# Mutating a helical minibinder against a bacterial carboxymuconolactone decarboxylase family protein

A glycine sits just past the end of one of the target's helices, with no side chain to screen its backbone. The target is a bacterial protein of the carboxymuconolactone decarboxylase family, possibly a single domain of it, and the binder was a 67-residue design with two helices joined by a loop.

Target sequence: MSKTENGEKILSILNPGAAEQVKALLNDIAPDFAKIFVEFPFGTIYARENLDLRSREIATLAALVTKGTAPGEIKTHIVCALNAGLTREEIVEIIMQMAVYAGFPEAISGLALAKEVFTELDAQ

Starting binder: SSSSSSGSSSAERRARIARTIRAQIRRATRQIRKIESAPDAGSALNKQLLRAPRRRRENLHELLKKV

All structures and binding effects here were computed, and none should be taken as a measurement. A script chose the mutations, making each trial on the best design so far, called the parent sequence. The starting binder could not be placed on the target with confidence.

## Trial 1: L45Y

L45Y, in the binder's second helix, was predicted to diminish binding. Neither the leucine nor the larger tyrosine version had a reliable placement, so contacts could not explain the difference. Leucine stayed.

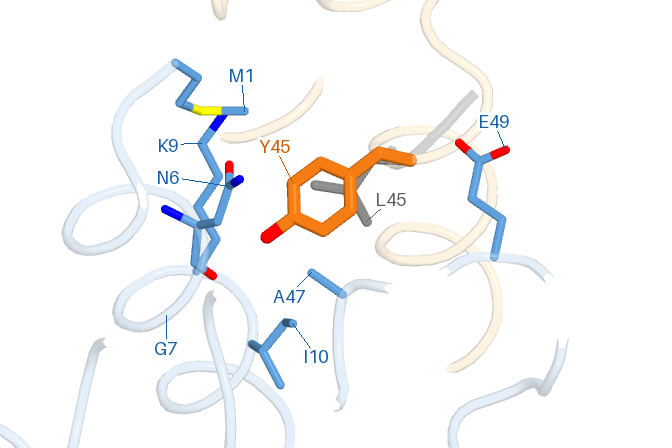
L45Y is shown near target N6, K9, I10, A47 and E49, with the old side chain in gray, the new one in orange and target residues in blue. The close-ups each come from a single predicted structure, whose polar contacts are dashed; the discussion ignores those that don't recur across predictions.

## Trial 2: T20N and R56N

With T20N in the first helix and R56N in the second, predicted affinity rose. The binder now had a defined position. Its N20 hydrogen-bonded to the backbone of target D122 and Q124 and rested against Q124, at the end of the target chain, while its N56 lay against target N83. Asparagine's short, neutral amide is well suited to meeting exposed backbone, but this trial could not divide the credit. Both mutations entered the parent sequence.

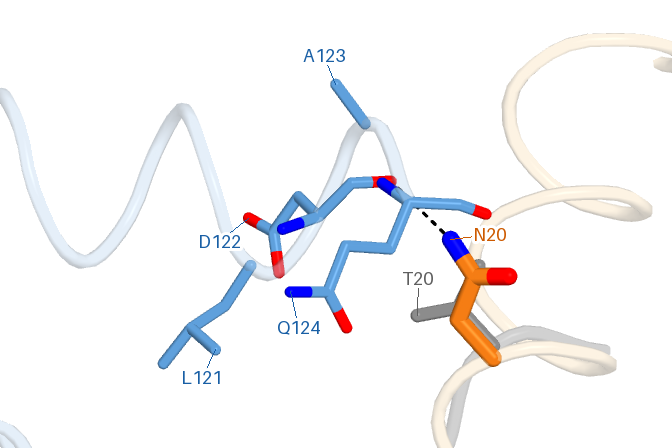
T20N is shown beside target L121, D122, A123 and Q124.

## Trial 3: R51V and N59L

The second-helix pair R51V and N59L was strongly disfavored by the calculation. In the parent sequence, binder R51 formed a salt bridge with target D52, and binder N59 hydrogen-bonded to the backbone of the loop glycine, target G85, while leaning on T87. Hydrocarbon side chains can supply neither the charge nor the hydrogen bond, and the variant could no longer be placed reliably. Either loss might have been responsible, and both mutations were dropped.

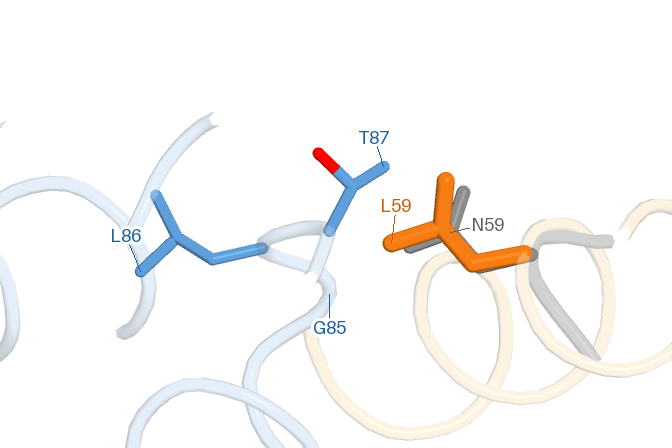
N59L is shown near target G85, L86 and T87, with the variant laid onto the earlier design's pose.

## Trial 4: Q24R

Q24R, in the first helix, was expected to help. The glutamine had only grazed target L121, and the longer arginine grazed both L121 and L82. Elsewhere, binder Q48 lost a hydrogen bond to the backbone of target L51. Extra reach may have mattered, but such light contacts hardly accounted for the gain. R24 was carried forward.

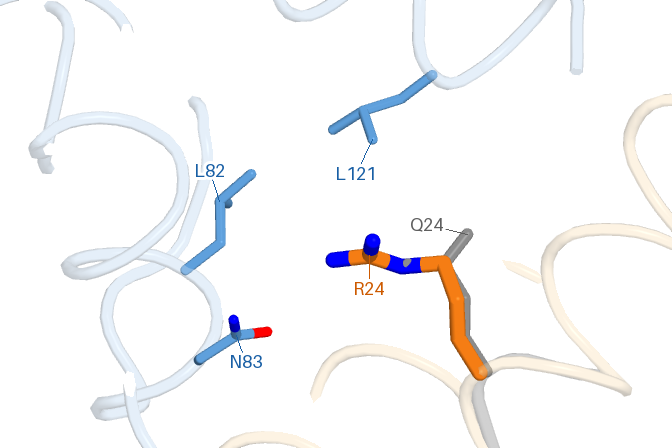
Q24R is shown with target L82, N83 and L121.

## Trial 5: S3A

S3A left predicted binding essentially unchanged. Neither serine nor alanine made lasting contact with the target from this position at the start of the first helix, and the parent sequence kept its serine.

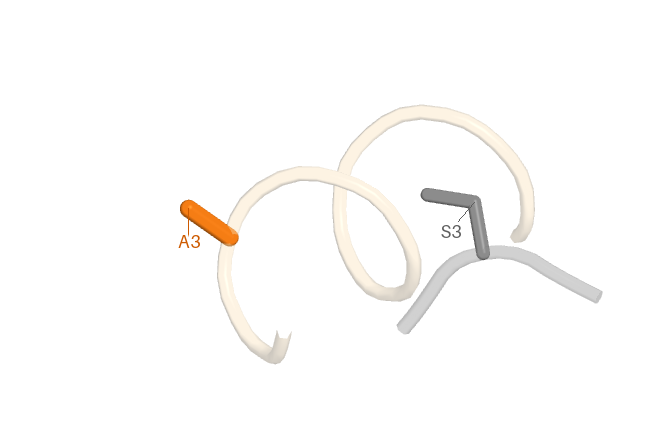
S3A is shown with the old binder laid onto the new pose and no target residue close enough to draw.

## Trial 6: S5L

The calculation was indifferent to S5L. Leucine offered more nonpolar surface, but like the serine it found no consistent partner on the target. It was not retained.

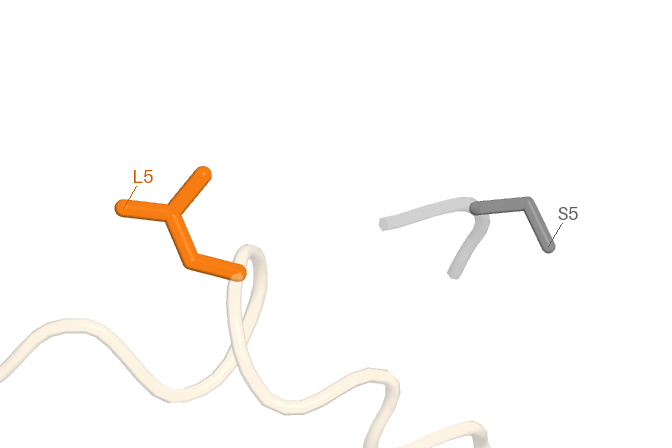
S5L is shown with the old binder laid onto the new pose, too far from the target for any of its residues to appear.

## Trial 7: I17K and N20H

The variant carrying I17K and N20H, both in the first helix, was a poorer predicted binder. K17 preserved the isoleucine's contact with target D122 and added a salt bridge to it. H20 still rested against target Q124 but lacked the hydrogen bonds that N20 was by then making to the backbone of L121 and D122. Elsewhere, the backbone of binder L45 gained a hydrogen bond to target E49, and binder Q48 regained its bond to the target L51 backbone.

Perhaps the bulkier ring could not present a donor where asparagine had, and an exposed salt bridge was too little compensation. The two mutations were not separated, and neither was kept.

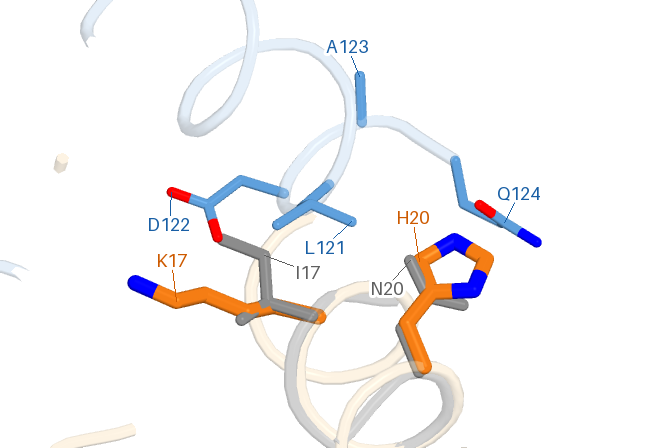
N20H and I17K are shown alongside target L121, D122, A123 and Q124.

## Trial 8: L45S

Predicted affinity held about steady with L45S. The leucine had lain against target N6 and A47, whereas the small serine only brushed target E49, and binder L49 lost its contact with target I10. That this cost so little suggested the leucine's packing was dispensable at this stage. The parent sequence stayed as it was.

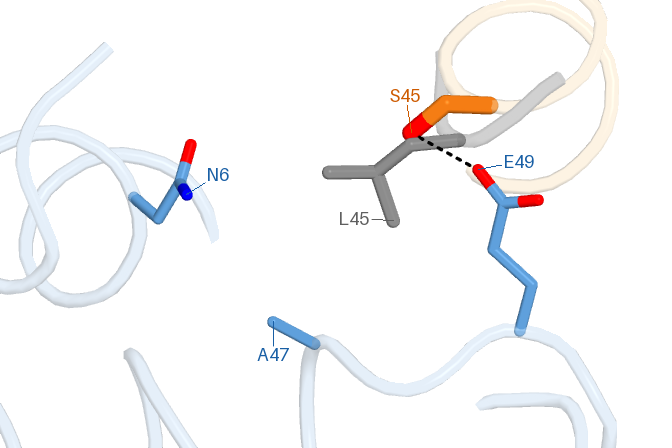
L45S is shown near target N6, A47 and E49.

## Trial 9: P53A

P53A, within the second helix, was predicted to boost binding greatly. The site itself hardly met the target: proline had skimmed I13 and N83, and alanine skimmed only N83. The changes lay around it. Binder Q31 settled against target I13, binder A44 against target E49, and binder L45 against target I10. Meanwhile binder N20 lost its hydrogen bond to the target L121 backbone, and binder Q48 and L49 left target D52 and L53, respectively.

Proline lacks the backbone NH needed for helical hydrogen bonding and tends to bend a helix, whereas alanine favors a regular one. The likely explanation was a better-formed helix that seated the binder differently. A53 joined the parent sequence.

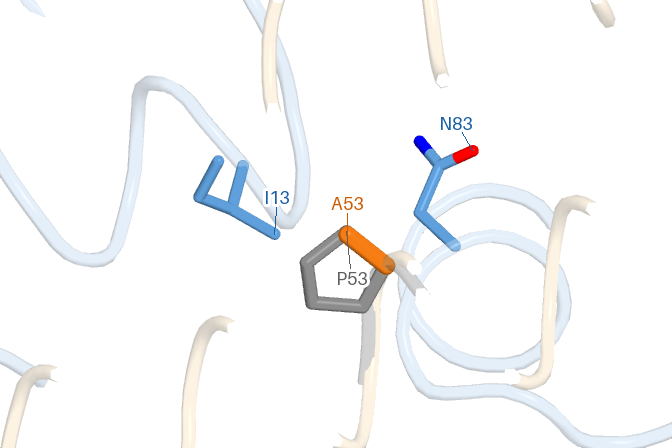
P53A is shown with target I13 and N83.

## Trial 10: G42D

G42D, in the binder's connecting loop, made no appreciable difference to predicted binding. Neither residue engaged the target consistently, so the added negative charge had no evident partner there. Glycine remained.

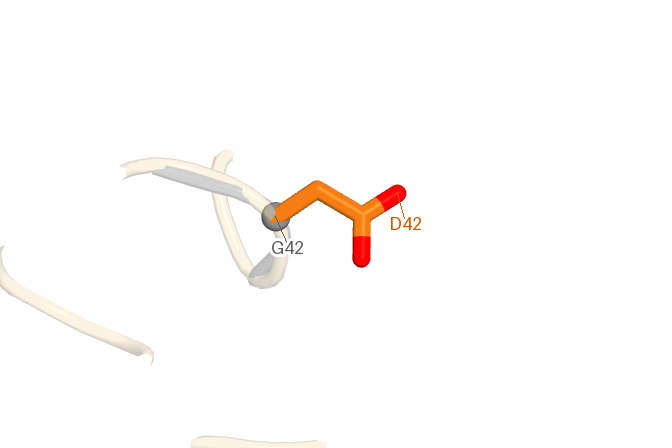
G42D is shown with no target residue near enough to be drawn.

## Trial 11: N20V and N59P

Predicted affinity fell sharply with N20V and N59P. Binder N20 had hydrogen-bonded to the target D122 backbone and touched Q124, while binder N59 had bonded to the G85 backbone and touched T87. Neither new side chain could make such bonds, and proline also risked distorting the second helix. The model lost any dependable placement, and the pair was discarded. As in trial 3, N59 had been replaced, which pointed to its importance without isolating it.

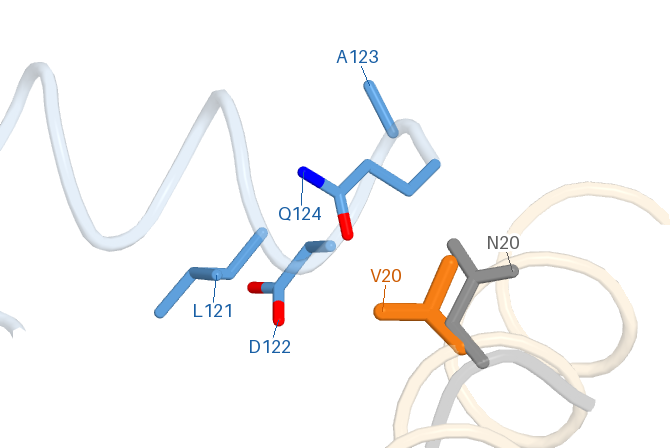
N20V is shown by target L121 through Q124, with the variant laid onto the earlier design's pose.

## Trial 12: R16N and Q31M

R16N and Q31M, both in the first helix, were together about neutral in the calculation. Binder position 16 traded a glancing contact with target A123 for one with D122. M31 kept the glutamine's packing against target I13 but lost its hydrogen bond to the S12 backbone. That bond may have been minor, or methionine's nonpolar surface may have offset its loss. Neither mutation was adopted.

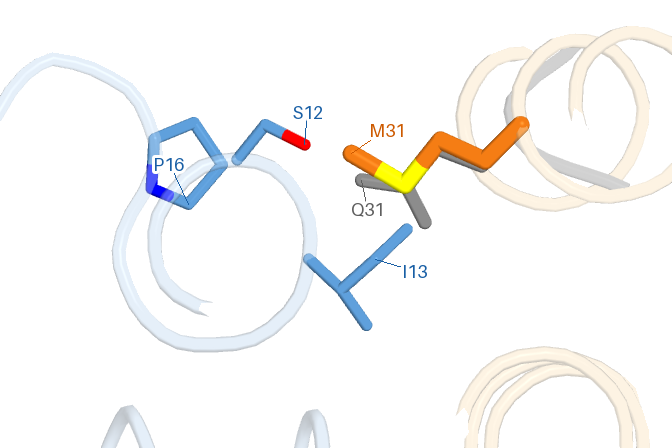
Q31M is shown next to target S12, I13 and P16.

## Trial 13: S5L

S5L, tried on the current parent sequence, again had no clear effect on predicted affinity. The position still made no persistent contact with the target, and serine stayed.

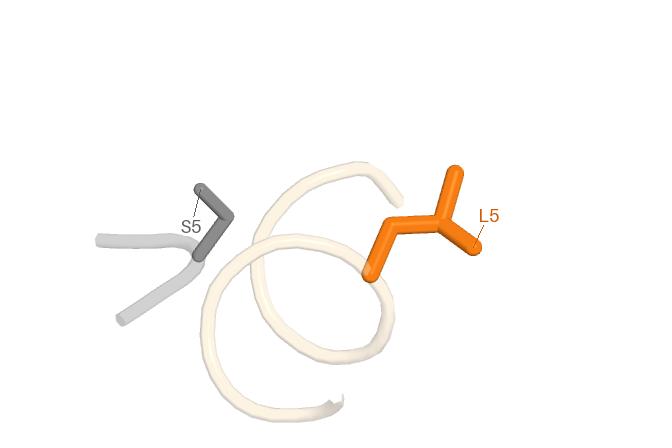
S5L is shown with the old binder laid onto the new pose and no target residue within drawing range.

## Trial 14: N56R

N56R, which restored the starting residue, was expected to hurt. Asparagine had simply rested against target N83, while arginine touched both L82 and N83 and hydrogen-bonded to N83. The added contacts did not explain the decline, though confining a long, charged side chain may have cost more than it returned. The result suggested that R56N had contributed in trial 2, and N56 was kept.

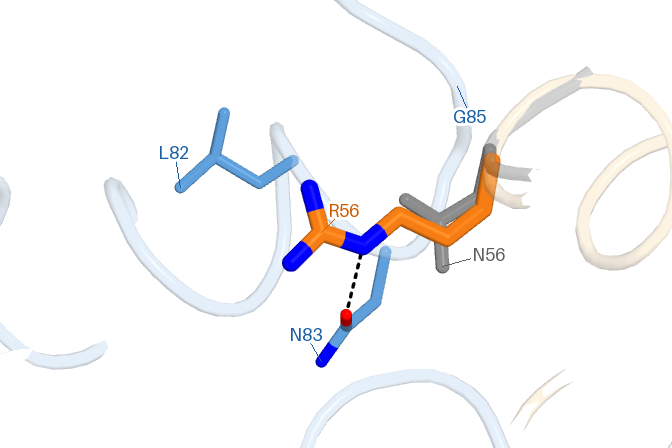
N56R is shown with target L82, N83 and G85.

## Trial 15: A52E

A52E, in the second helix, produced a far poorer predicted binder. The alanine's methyl group had fitted against target A84, and with glutamate the binder had no trustworthy placement. The larger side chain probably lacked room, and its charge would have been costly to bury, particularly near target D52. Alanine was retained.

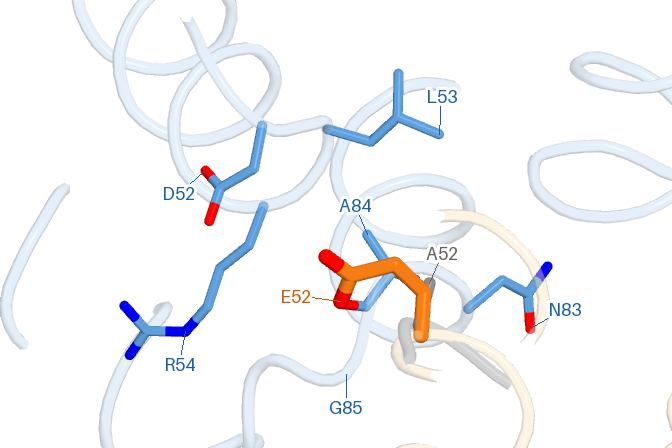
A52E is shown among target D52, L53, R54, N83, A84 and G85.

## Trial 16: L49Y

The calculation disfavored L49Y, another second-helix mutation. The leucine had nestled against target K9, I10 and I13, and tyrosine kept all three and reached L53 as well. Its neighbors shifted, however. Binder Q31 lost contact with target I13, A44 with target E49, and L45 with target N6. In exchange, binder L45 met target E49, and binder Q48 touched target D52 and hydrogen-bonded to the E49 backbone. The larger ring seemed to have pushed the binder into a less favorable fit, and leucine stayed.

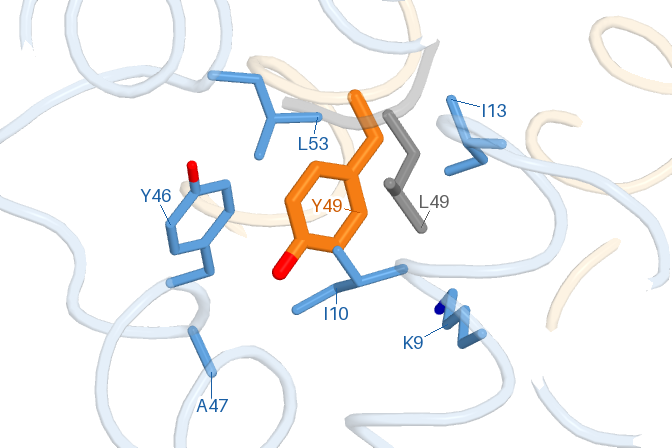
L49Y is shown against target K9, I10, I13, Y46, A47 and L53.

## Trial 17: N20S and A38E

N20S in the first helix and A38E in the loop were together predicted to boost binding. S20 gave up the asparagine's contact with target Q124 and its hydrogen bond to the D122 backbone, bonding instead to the backbone of L121. Binder A38 had made no regular contact, but E38 formed a salt bridge with target K9. Either change could have supplied the gain, and both were carried forward.

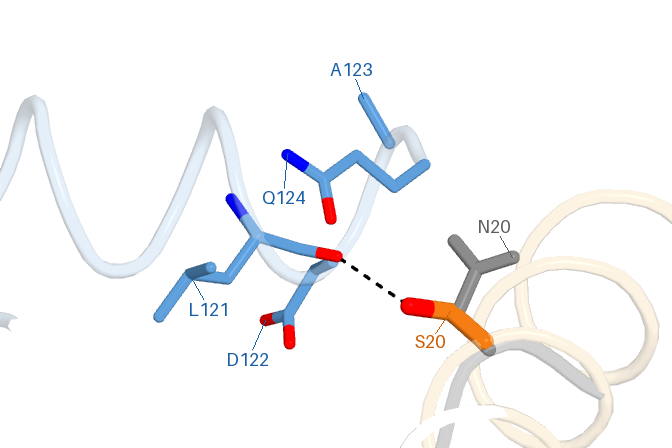
N20S is shown beside target L121, D122, A123 and Q124.

## The final design

Trial 17 gave the best design overall, a far better predicted binder than the start, with a confidently modelled interface. It differed from the start by T20S, Q24R, A38E, P53A and R56N.

Final binder: SSSSSSGSSSAERRARIARSIRARIRRATRQIRKIESEPDAGSALNKQLLRAARRNRENLHELLKKV

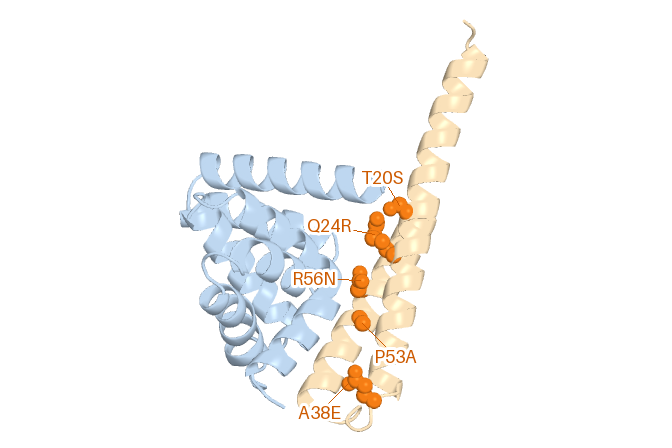
The whole final complex is shown with the target in pale blue, the binder in pale orange and the side chains that differ from the start as orange spheres.

## What this target wants from a binder

Against target K9, I10 and I13, the predictions favored moderately sized nonpolar side chains, with leucine preferred to tyrosine at binder position 49. Binder L45, I35 and Q31 shared this region, though 45 tolerated serine and 31 accepted methionine alongside R16N. Binder E38 and N46 met the target's K9 through a salt bridge and a hydrogen bond.

Along target N83 to T87, the predictions favored a proline-free second helix with compact side chains: alanine at binder 52 and 53, and asparagine at 56 and 59, the last bonding to the G85 backbone. Beyond these, binder L63 lay against target R88 and binder K66 paired with target E89, both untested by mutation.

At the end of the target chain, the favored designs had a small hydrogen-bond donor, serine or asparagine, at binder 20, flanked by I17 against target D122 and R24 against target L121. R24 lay near the like charge of target R88, as binder R55 did near target R54, and the value of relieving those pairings remained unknown.

The predictions argued most strongly against glutamate at binder 52, proline at 53, and paired mutations that removed N59 along with another polar contact. Changes at binder 3, 5 and 42 achieved little, and extra contacts from a larger side chain were no guarantee of better predicted binding.